A helical minibinder against UDP-N-acetylmuramate–alanine ligase

The starting design is a 68-residue minibinder that lays its second and third helices and its C-terminal tail against UDP-N-acetylmuramate–alanine ligase from Bacteroidota. All structures and outcomes here come from computed predictions of the interface, and no affinity has been measured.

Target sequence, possibly a single domain of the protein: MKNHYLFSYGTLQLEKVQLESYGRILKGAKDVLENYRIEQLEITDKTVLAKSLQQFHPIAIPSKNREDHIEGVIFEITEEELLETDTYEVSDYKRVLETFKSGKKAWVYISNIN

Starting design: DEIRRLYERLMATDDREEFERLFDRFVEAARTSRSSAADIRRKFKALRRRALALFGPAAAEAMFERGR

Here is the predicted structure of the unmutated complex.
């Protein structure tokens, strides 16, 4: 069993969300993802009951503007935790391995749109 | 102990206000719990499914959030 690093640019940085997602508070370190920018992804439920609900989630997108970057936190998680996280992600995201400003390599969920 | 007691109450109630109050206490109890992370995670997953079934997706998302 091996550990992985996961970069968060959103709510996983909150202890409540860490407890809800993994059952524990994670250890993390600040870092920067270069050559990416954030867009807000609108999540619209197409059922009648959910039509009044409009929610936006941040999504990282590669950017050709070299000054674009995303600040966040790299967390250490177990392989089991990483694989479970994959089962909850919607098809709008994919997980990629990137090298961050510190030189550390970590997973990040980015846009699944080409 | 407190985690187990709160979980049992959350699984028994169908009242949204009571569920939300107990859930806040459950989250605080999880911060200092001696239960394994796996047990706590399983309980959070079960509570999310129950909230979704009882109160719908908007309420469940308001109470539970997958982080990025």
């Amino acid at each position: 069993m091996k550990n992985h690093y996961l970069f968060s640019y959103g709510t996983l940085q909150l202890e409540k969300v860490q407890l809800e997602s993994y059952g524990r508070i994670l250890k993390g370190a600040k870092d920067v993802l270069e050559n990416y920018r954030i867009e807000q992804l609108e999540i619209t439920d197409k059922t009648v009951l959910a039509k009044s609900l409009q929610q936006f989630h941040p999504i990282a997108i590669p950017s050709k503007n070299r000054e674009d970057h995303i600040e966040g936190v790299i967390f250490e998680i177990t392989e089991e935790e990483l694989l479970e996280t994959d089962t909850y992600e919607v098809s709008d995201y994919k997980r990629v391995l990137e090298t961050f400003k510190s030189g550390k390599k970590a997973w990040v969920y980015i846009s699944n749109i080409n | 102990d407190e985690i187990r007691r709160l979980y049992e109450r959350l699984m028994a109630t169908d009242d949204r206000e009571e569920f939300e109050r107990l859930f806040d206490r459950f989250v605080e109890a999880a911060r200092t719990s001696r239960s394994s992370a796996a047990d706590i995670r399983r309980k959070f997953k079960a509570l999310r499914r129950r909230a979704l079934a009882l109160f719908g997706p908007a309420a469940a998302e308001a109470m539970f959030e997958r982080g990025r």

From binder helix 2, Val27 rests on target Lys16 and Arg31 forms a salt bridge with target Glu15. From helix 3, Ile40, Arg41 and Phe44 cover the target's Leu19 to Gly23, while Lys45 pairs with target Glu84. The tail ends in Arg68, which hydrogen-bonds through its backbone to the target's Ser8 to Leu12 segment and pairs with target Glu89. Each variant alters the parent, meaning the best binder so far, and is compared with it.

The first variant combines Phe44→Asn in helix 3 with Arg66→Tyr in the tail, and is predicted to bind far more weakly. In the parent, Phe44 lies against target Leu19 and Glu20, and Arg66 against target Tyr88. The variant cannot be placed reliably on the target. Replacing a nonpolar ring with a small amide is a plausible cause, but either change could be responsible.

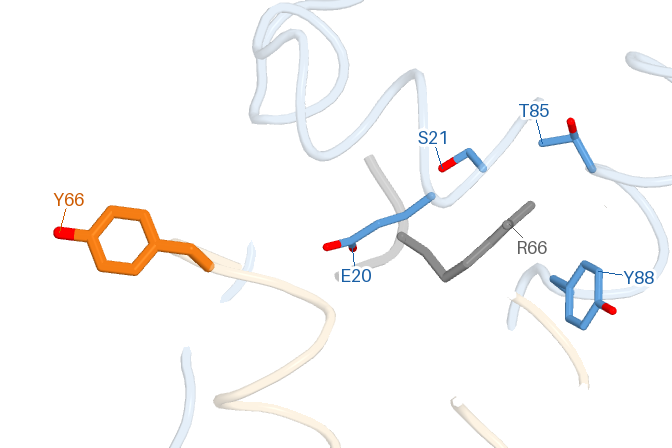
Arg66→Tyr overlaid on the parent's pose near target Glu20, Ser21, Thr85 and Tyr88, with the old side chain gray, the new one orange and target residues blue. Throughout, dashed lines are the polar contacts of just the one model drawn; the text goes by what most predictions agree on, which may be fewer bonds.

Phe44→Tyr together with Glu61→Gln in helix 4 gives a large predicted loss, again without a dependable binding position. Glu61 has no consistent target contact in the parent, so suspicion falls on the added hydroxyl at position 44, which may sit poorly beside target Leu19. The pairing leaves that unproven.

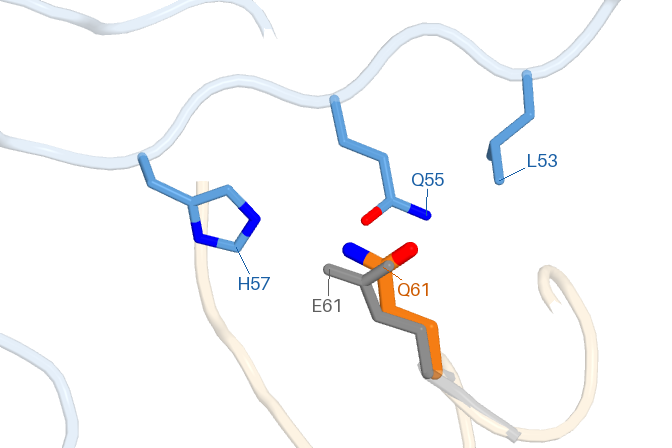
Glu61→Gln overlaid on the parent's pose, near target Leu53, Gln55 and His57.

Lys45→Phe in helix 3 is expected to reduce affinity sharply. A neutral ring cannot reproduce the lysine's salt bridge with target Glu84, and the modelled complex becomes uncertain. Lost charge, added bulk or both may be to blame.

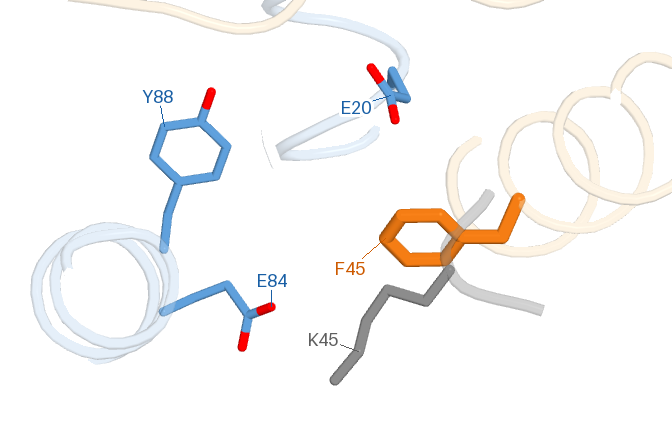
Lys45→Phe with target Glu20, Glu84 and Tyr88.

Arg66→Leu leaves predicted affinity about the same. Where arginine leans on target Tyr88, leucine only grazes target Glu20, and the binder shifts. Helix 3 makes new contacts with target Lys16 and Glu20 but gives up packing against target Arg24 and Glu84, and binder Glu65 loses a backbone hydrogen bond to target Glu20. These exchanges appear to cancel, and the starting design remains the parent.

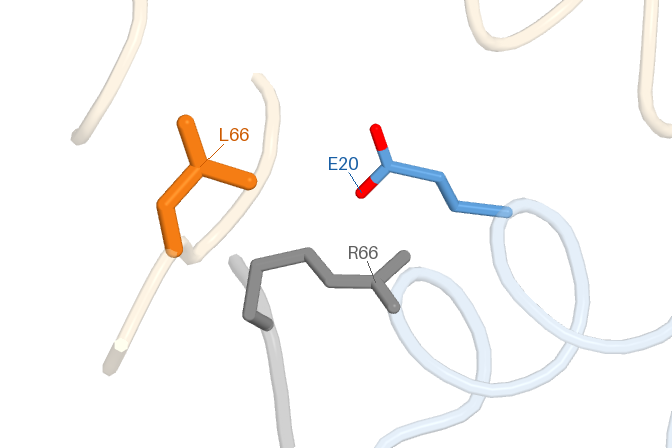
Arg66→Leu beside target Glu20, with the parent overlaid on the variant's pose.

With Arg31→Asn in helix 2, the design is predicted to bind more weakly. Arginine both packs against target Glu15 and complements its charge, which the short, neutral asparagine is unlikely to do. The variant's placement is too uncertain to show whether this is the cause.

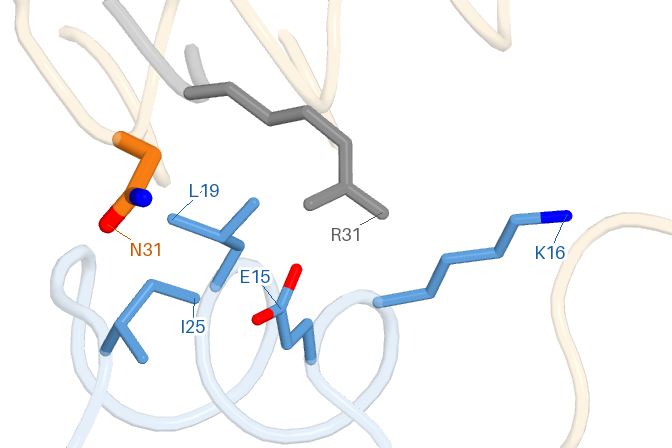
Arg31→Asn with target Glu15, Lys16, Leu19 and Ile25.

Arg41→Asn in helix 3 brings a predicted loss. The arginine donates a hydrogen bond to the backbone of target Ser21 and lies along target Ser21, Tyr22 and Glu84. No trustworthy arrangement emerges with asparagine, which is probably too short to span this patch.

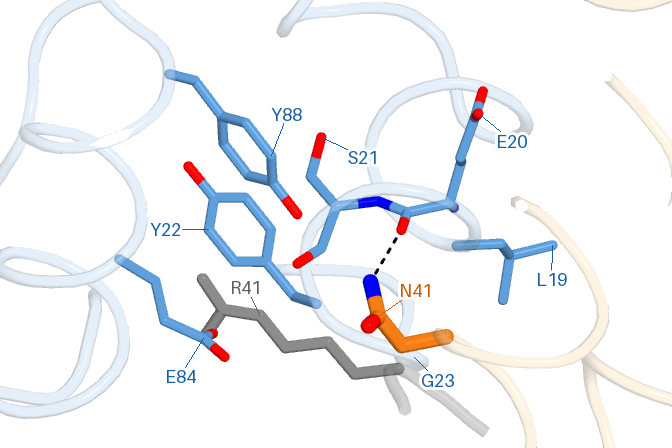
Arg41→Asn with target Leu19 to Gly23, Glu84 and Tyr88.

Ser35→Ala, in the loop between helices 2 and 3, is expected to enhance affinity. Neither residue keeps a contact with the target. Elsewhere, binder Arg41 gains packing against target Gly23, while binder Ala37 leaves target Arg24 and binder Glu65 loses its backbone bond to target Glu20. These contacts do not readily explain the gain, though alanine may subtly reposition helix 3. This variant becomes the parent.

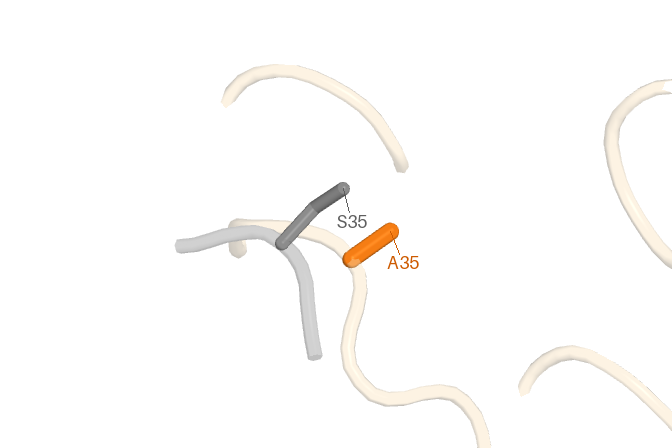
Ser35→Ala, with no target residue near enough to draw.

Met63→Leu in helix 4 produces a large predicted loss and leaves the binding position unresolved. Met63 bonds to target Lys16 through its backbone, which leucine also has, so the contact does not account for the result. The branched side chain might disturb packing where the helix gives way to the tail.

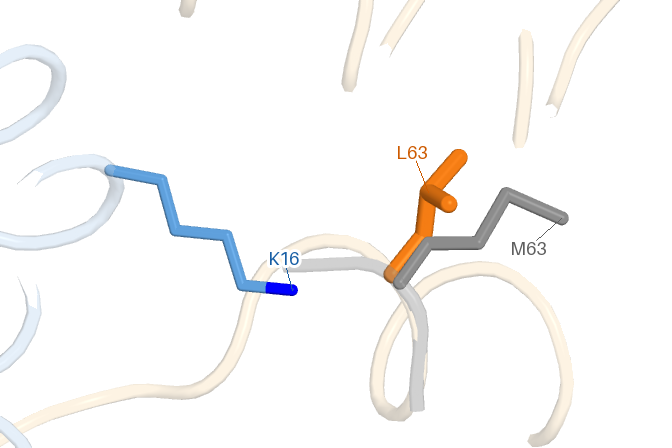
Met63→Leu beside target Lys16.

The variant carrying Arg41→Leu and Glu61→Arg is predicted to bind much more weakly, and its contacts cannot be assigned reliably. In the current parent, Arg41 bonds to the backbone of target Ser21 and forms a salt bridge with target Glu84, and leucine can do neither. Glu61, which now touches target Gln55, has its charge reversed. The earlier loss with Arg41→Asn points toward position 41, although both changes may contribute.

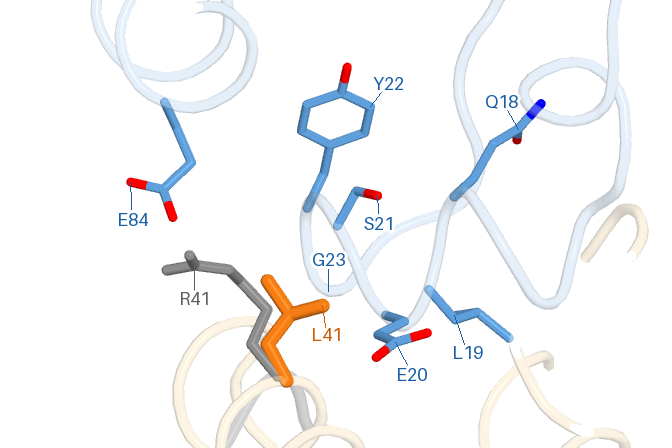
Arg41→Leu overlaid on the parent's pose, with target Gln18 to Gly23 and Glu84.

Ala37→Lys in helix 3 with Glu65→Pro in the tail yields a large predicted gain. Lys37 keeps alanine's contact with target Gly23 and extends to target Arg24, despite their like charges. Pro65 still rests on target Lys16 but gives up glutamate's salt bridge to it and the contact with target Thr11. Binder Arg68 gains a backbone pairing with target Tyr9 and loses one with target Leu12. Proline restricts backbone rotation and may hold the tail in a suitable shape, but the gain belongs to the pair. Both changes join Ala35 in the new parent.

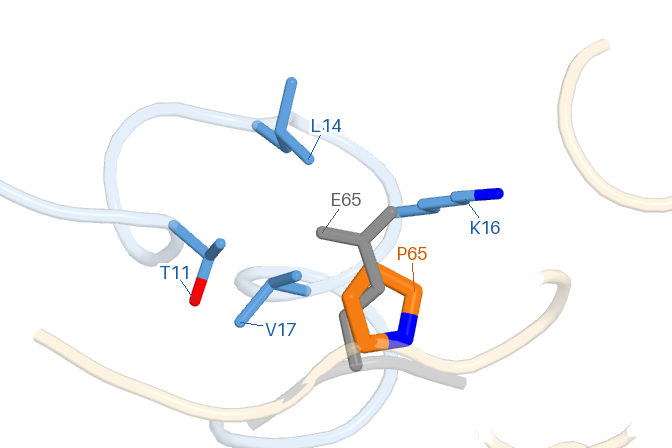
Glu65→Pro with target Thr11, Leu14, Lys16 and Val17.

Pro65→Met is expected to reduce affinity greatly. Methionine meets target Val17 in place of Lys16. Binder Phe23 and Phe64 gain contacts, while binder Arg31 and Glu61 lose their packing against target Glu15 and Gln55, respectively. Since Lys37 is still present, proline matters in this parent, probably through a rigidity that a flexible nonpolar residue lacks.

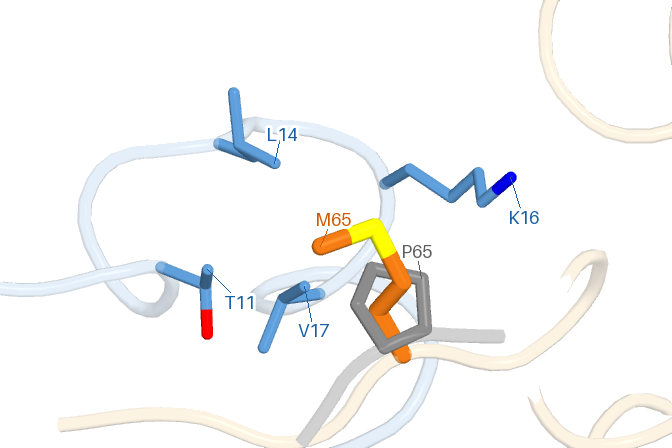
Pro65→Met with target Thr11, Leu14, Lys16 and Val17.

Arg68→Thr at the C terminus makes little difference to predicted affinity. The salt bridge with target Glu89 and the packing against target Tyr109 disappear. Threonine keeps the backbone bond to target Ser8, moves its backbone pairing from target Tyr9 and Gly10 to Thr11 and Leu12, bonds through its hydroxyl to target Thr11, and touches target His57 and Pro58. This network seems to compensate, and the parent keeps its arginine.

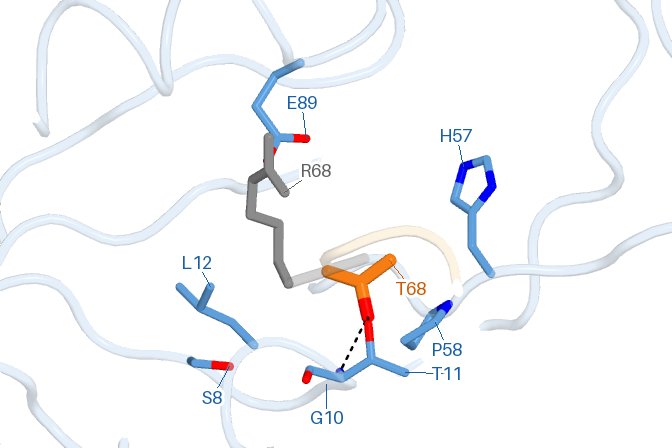
Arg68→Thr with target Ser8, Gly10 to Leu12, His57, Pro58 and Glu89.

Arg31→Ala combined with Arg48→Glu in helix 3 is predicted to bind about as tightly as the parent, and is not carried forward. Salt bridges to target Glu15 and Glu20 are lost, and Glu48 puts a negative charge near the latter. Ala31 touches target Ile25, while binder Arg68 rearranges its backbone pairing and bonds to target Tyr93. These gains may offset the cost, or the salt bridges may contribute little, as is common at solvent-exposed sites.

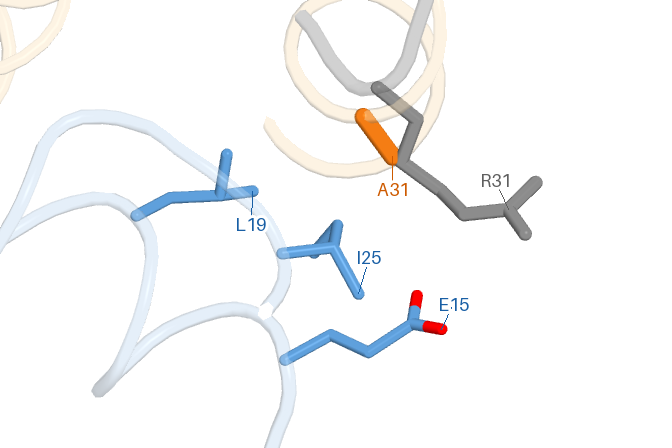
Arg31→Ala with target Glu15, Leu19 and Ile25.

Arg49→Lys in helix 3 is essentially neutral for predicted affinity. The charge is conserved, and neither side chain engages the target consistently. A new hydrogen bond from binder Arg68 to target Tyr93 brings no evident benefit, and the parent stays.

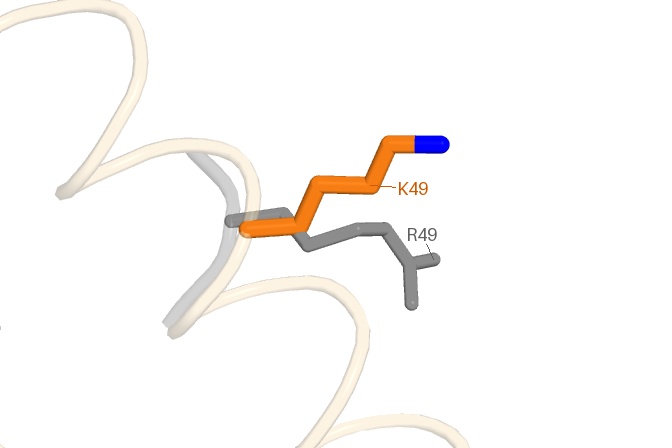
Arg49→Lys, with no target residue within drawing range.

Met63→Ala leaves expected affinity much as it is and is not adopted. The backbone hydrogen bond to target Lys16 survives, so the methionine side chain appears dispensable. The earlier loss with leucine may therefore reflect that residue's shape, or the different parent, which lacks Pro65 and Lys37.

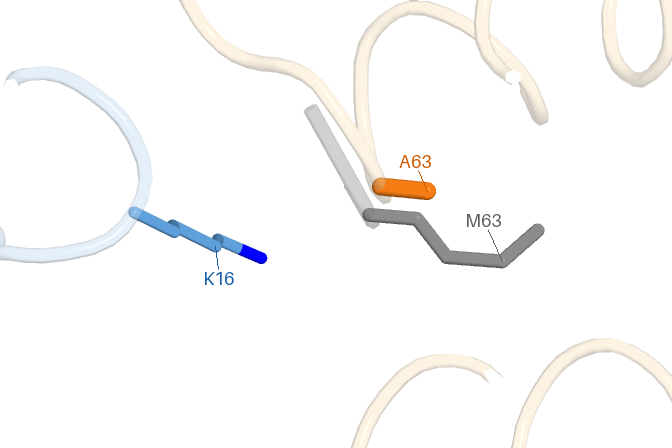
Met63→Ala beside target Lys16.

Arg31→His with Phe64→His in the tail results in a predicted loss. His31 replaces the salt bridge to target Glu15 with a hydrogen bond and also touches target Ile25. Whereas Phe64 only brushes target Glu20, His64 lies against target Val17 and hydrogen-bonds to target Glu20 and Tyr88. Helices 2 and 3 gain other contacts, but binder Met63 loses its backbone bond to target Lys16. The new polar contacts may not repay the cost of shedding water, and neither change can be singled out.

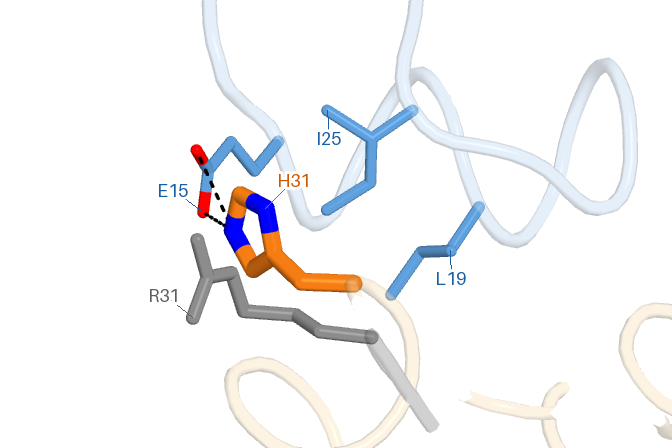
Arg31→His with target Glu15, Leu19 and Ile25.

The best design overall carries Ser35→Ala, Ala37→Lys and Glu65→Pro. It is predicted to bind far more tightly than the starting design, and its interface is modelled with confidence.

Final design: DEIRRLYERLMATDDREEFERLFDRFVEAARTSRASKADIRRKFKALRRRALALFGPAAAEAMFPRGR

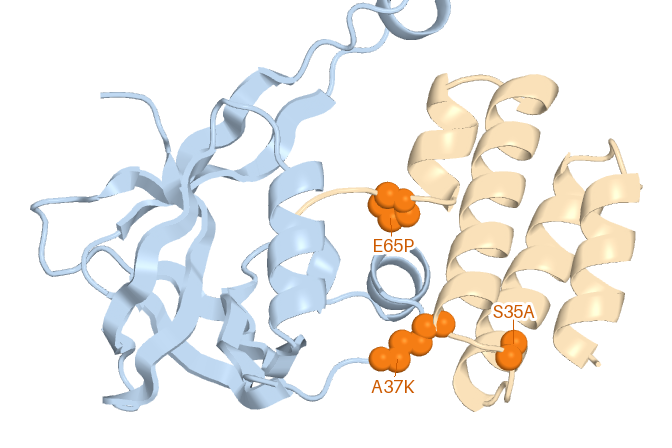
The final complex, with the target pale blue, the binder pale orange and the side chains that differ from the start as orange spheres.

Against this target, the predictions favor a helix laid over the target's Leu19 to Gly23. Nonpolar binder residues Ile40 and Phe44, joined by Ala30 from the neighbouring helix, cover target Leu19, and a long, positive hydrogen-bond donor at binder position 41 reaches the target's Ser21 backbone and Glu84. Lysine is preferred to phenylalanine at binder position 45, although its salt bridge is absent from the final model. Arginine at 31 suits target Glu15, but alanine is tolerated there alongside Arg48→Glu.

The predictions also favor alanine at binder position 35, proline at 65 (introduced with lysine at 37), and a tail whose backbone bonds to the target's Ser8 to Leu12 segment. There is some freedom at binder positions 49, 66 and 68. The changes to avoid are shortening Arg41, replacing Pro65 with methionine, and placing asparagine at 31 or leucine at 63. More polar replacements for Phe44 and histidines at 31 and 64 also look unfavorable, though that evidence comes only from paired changes.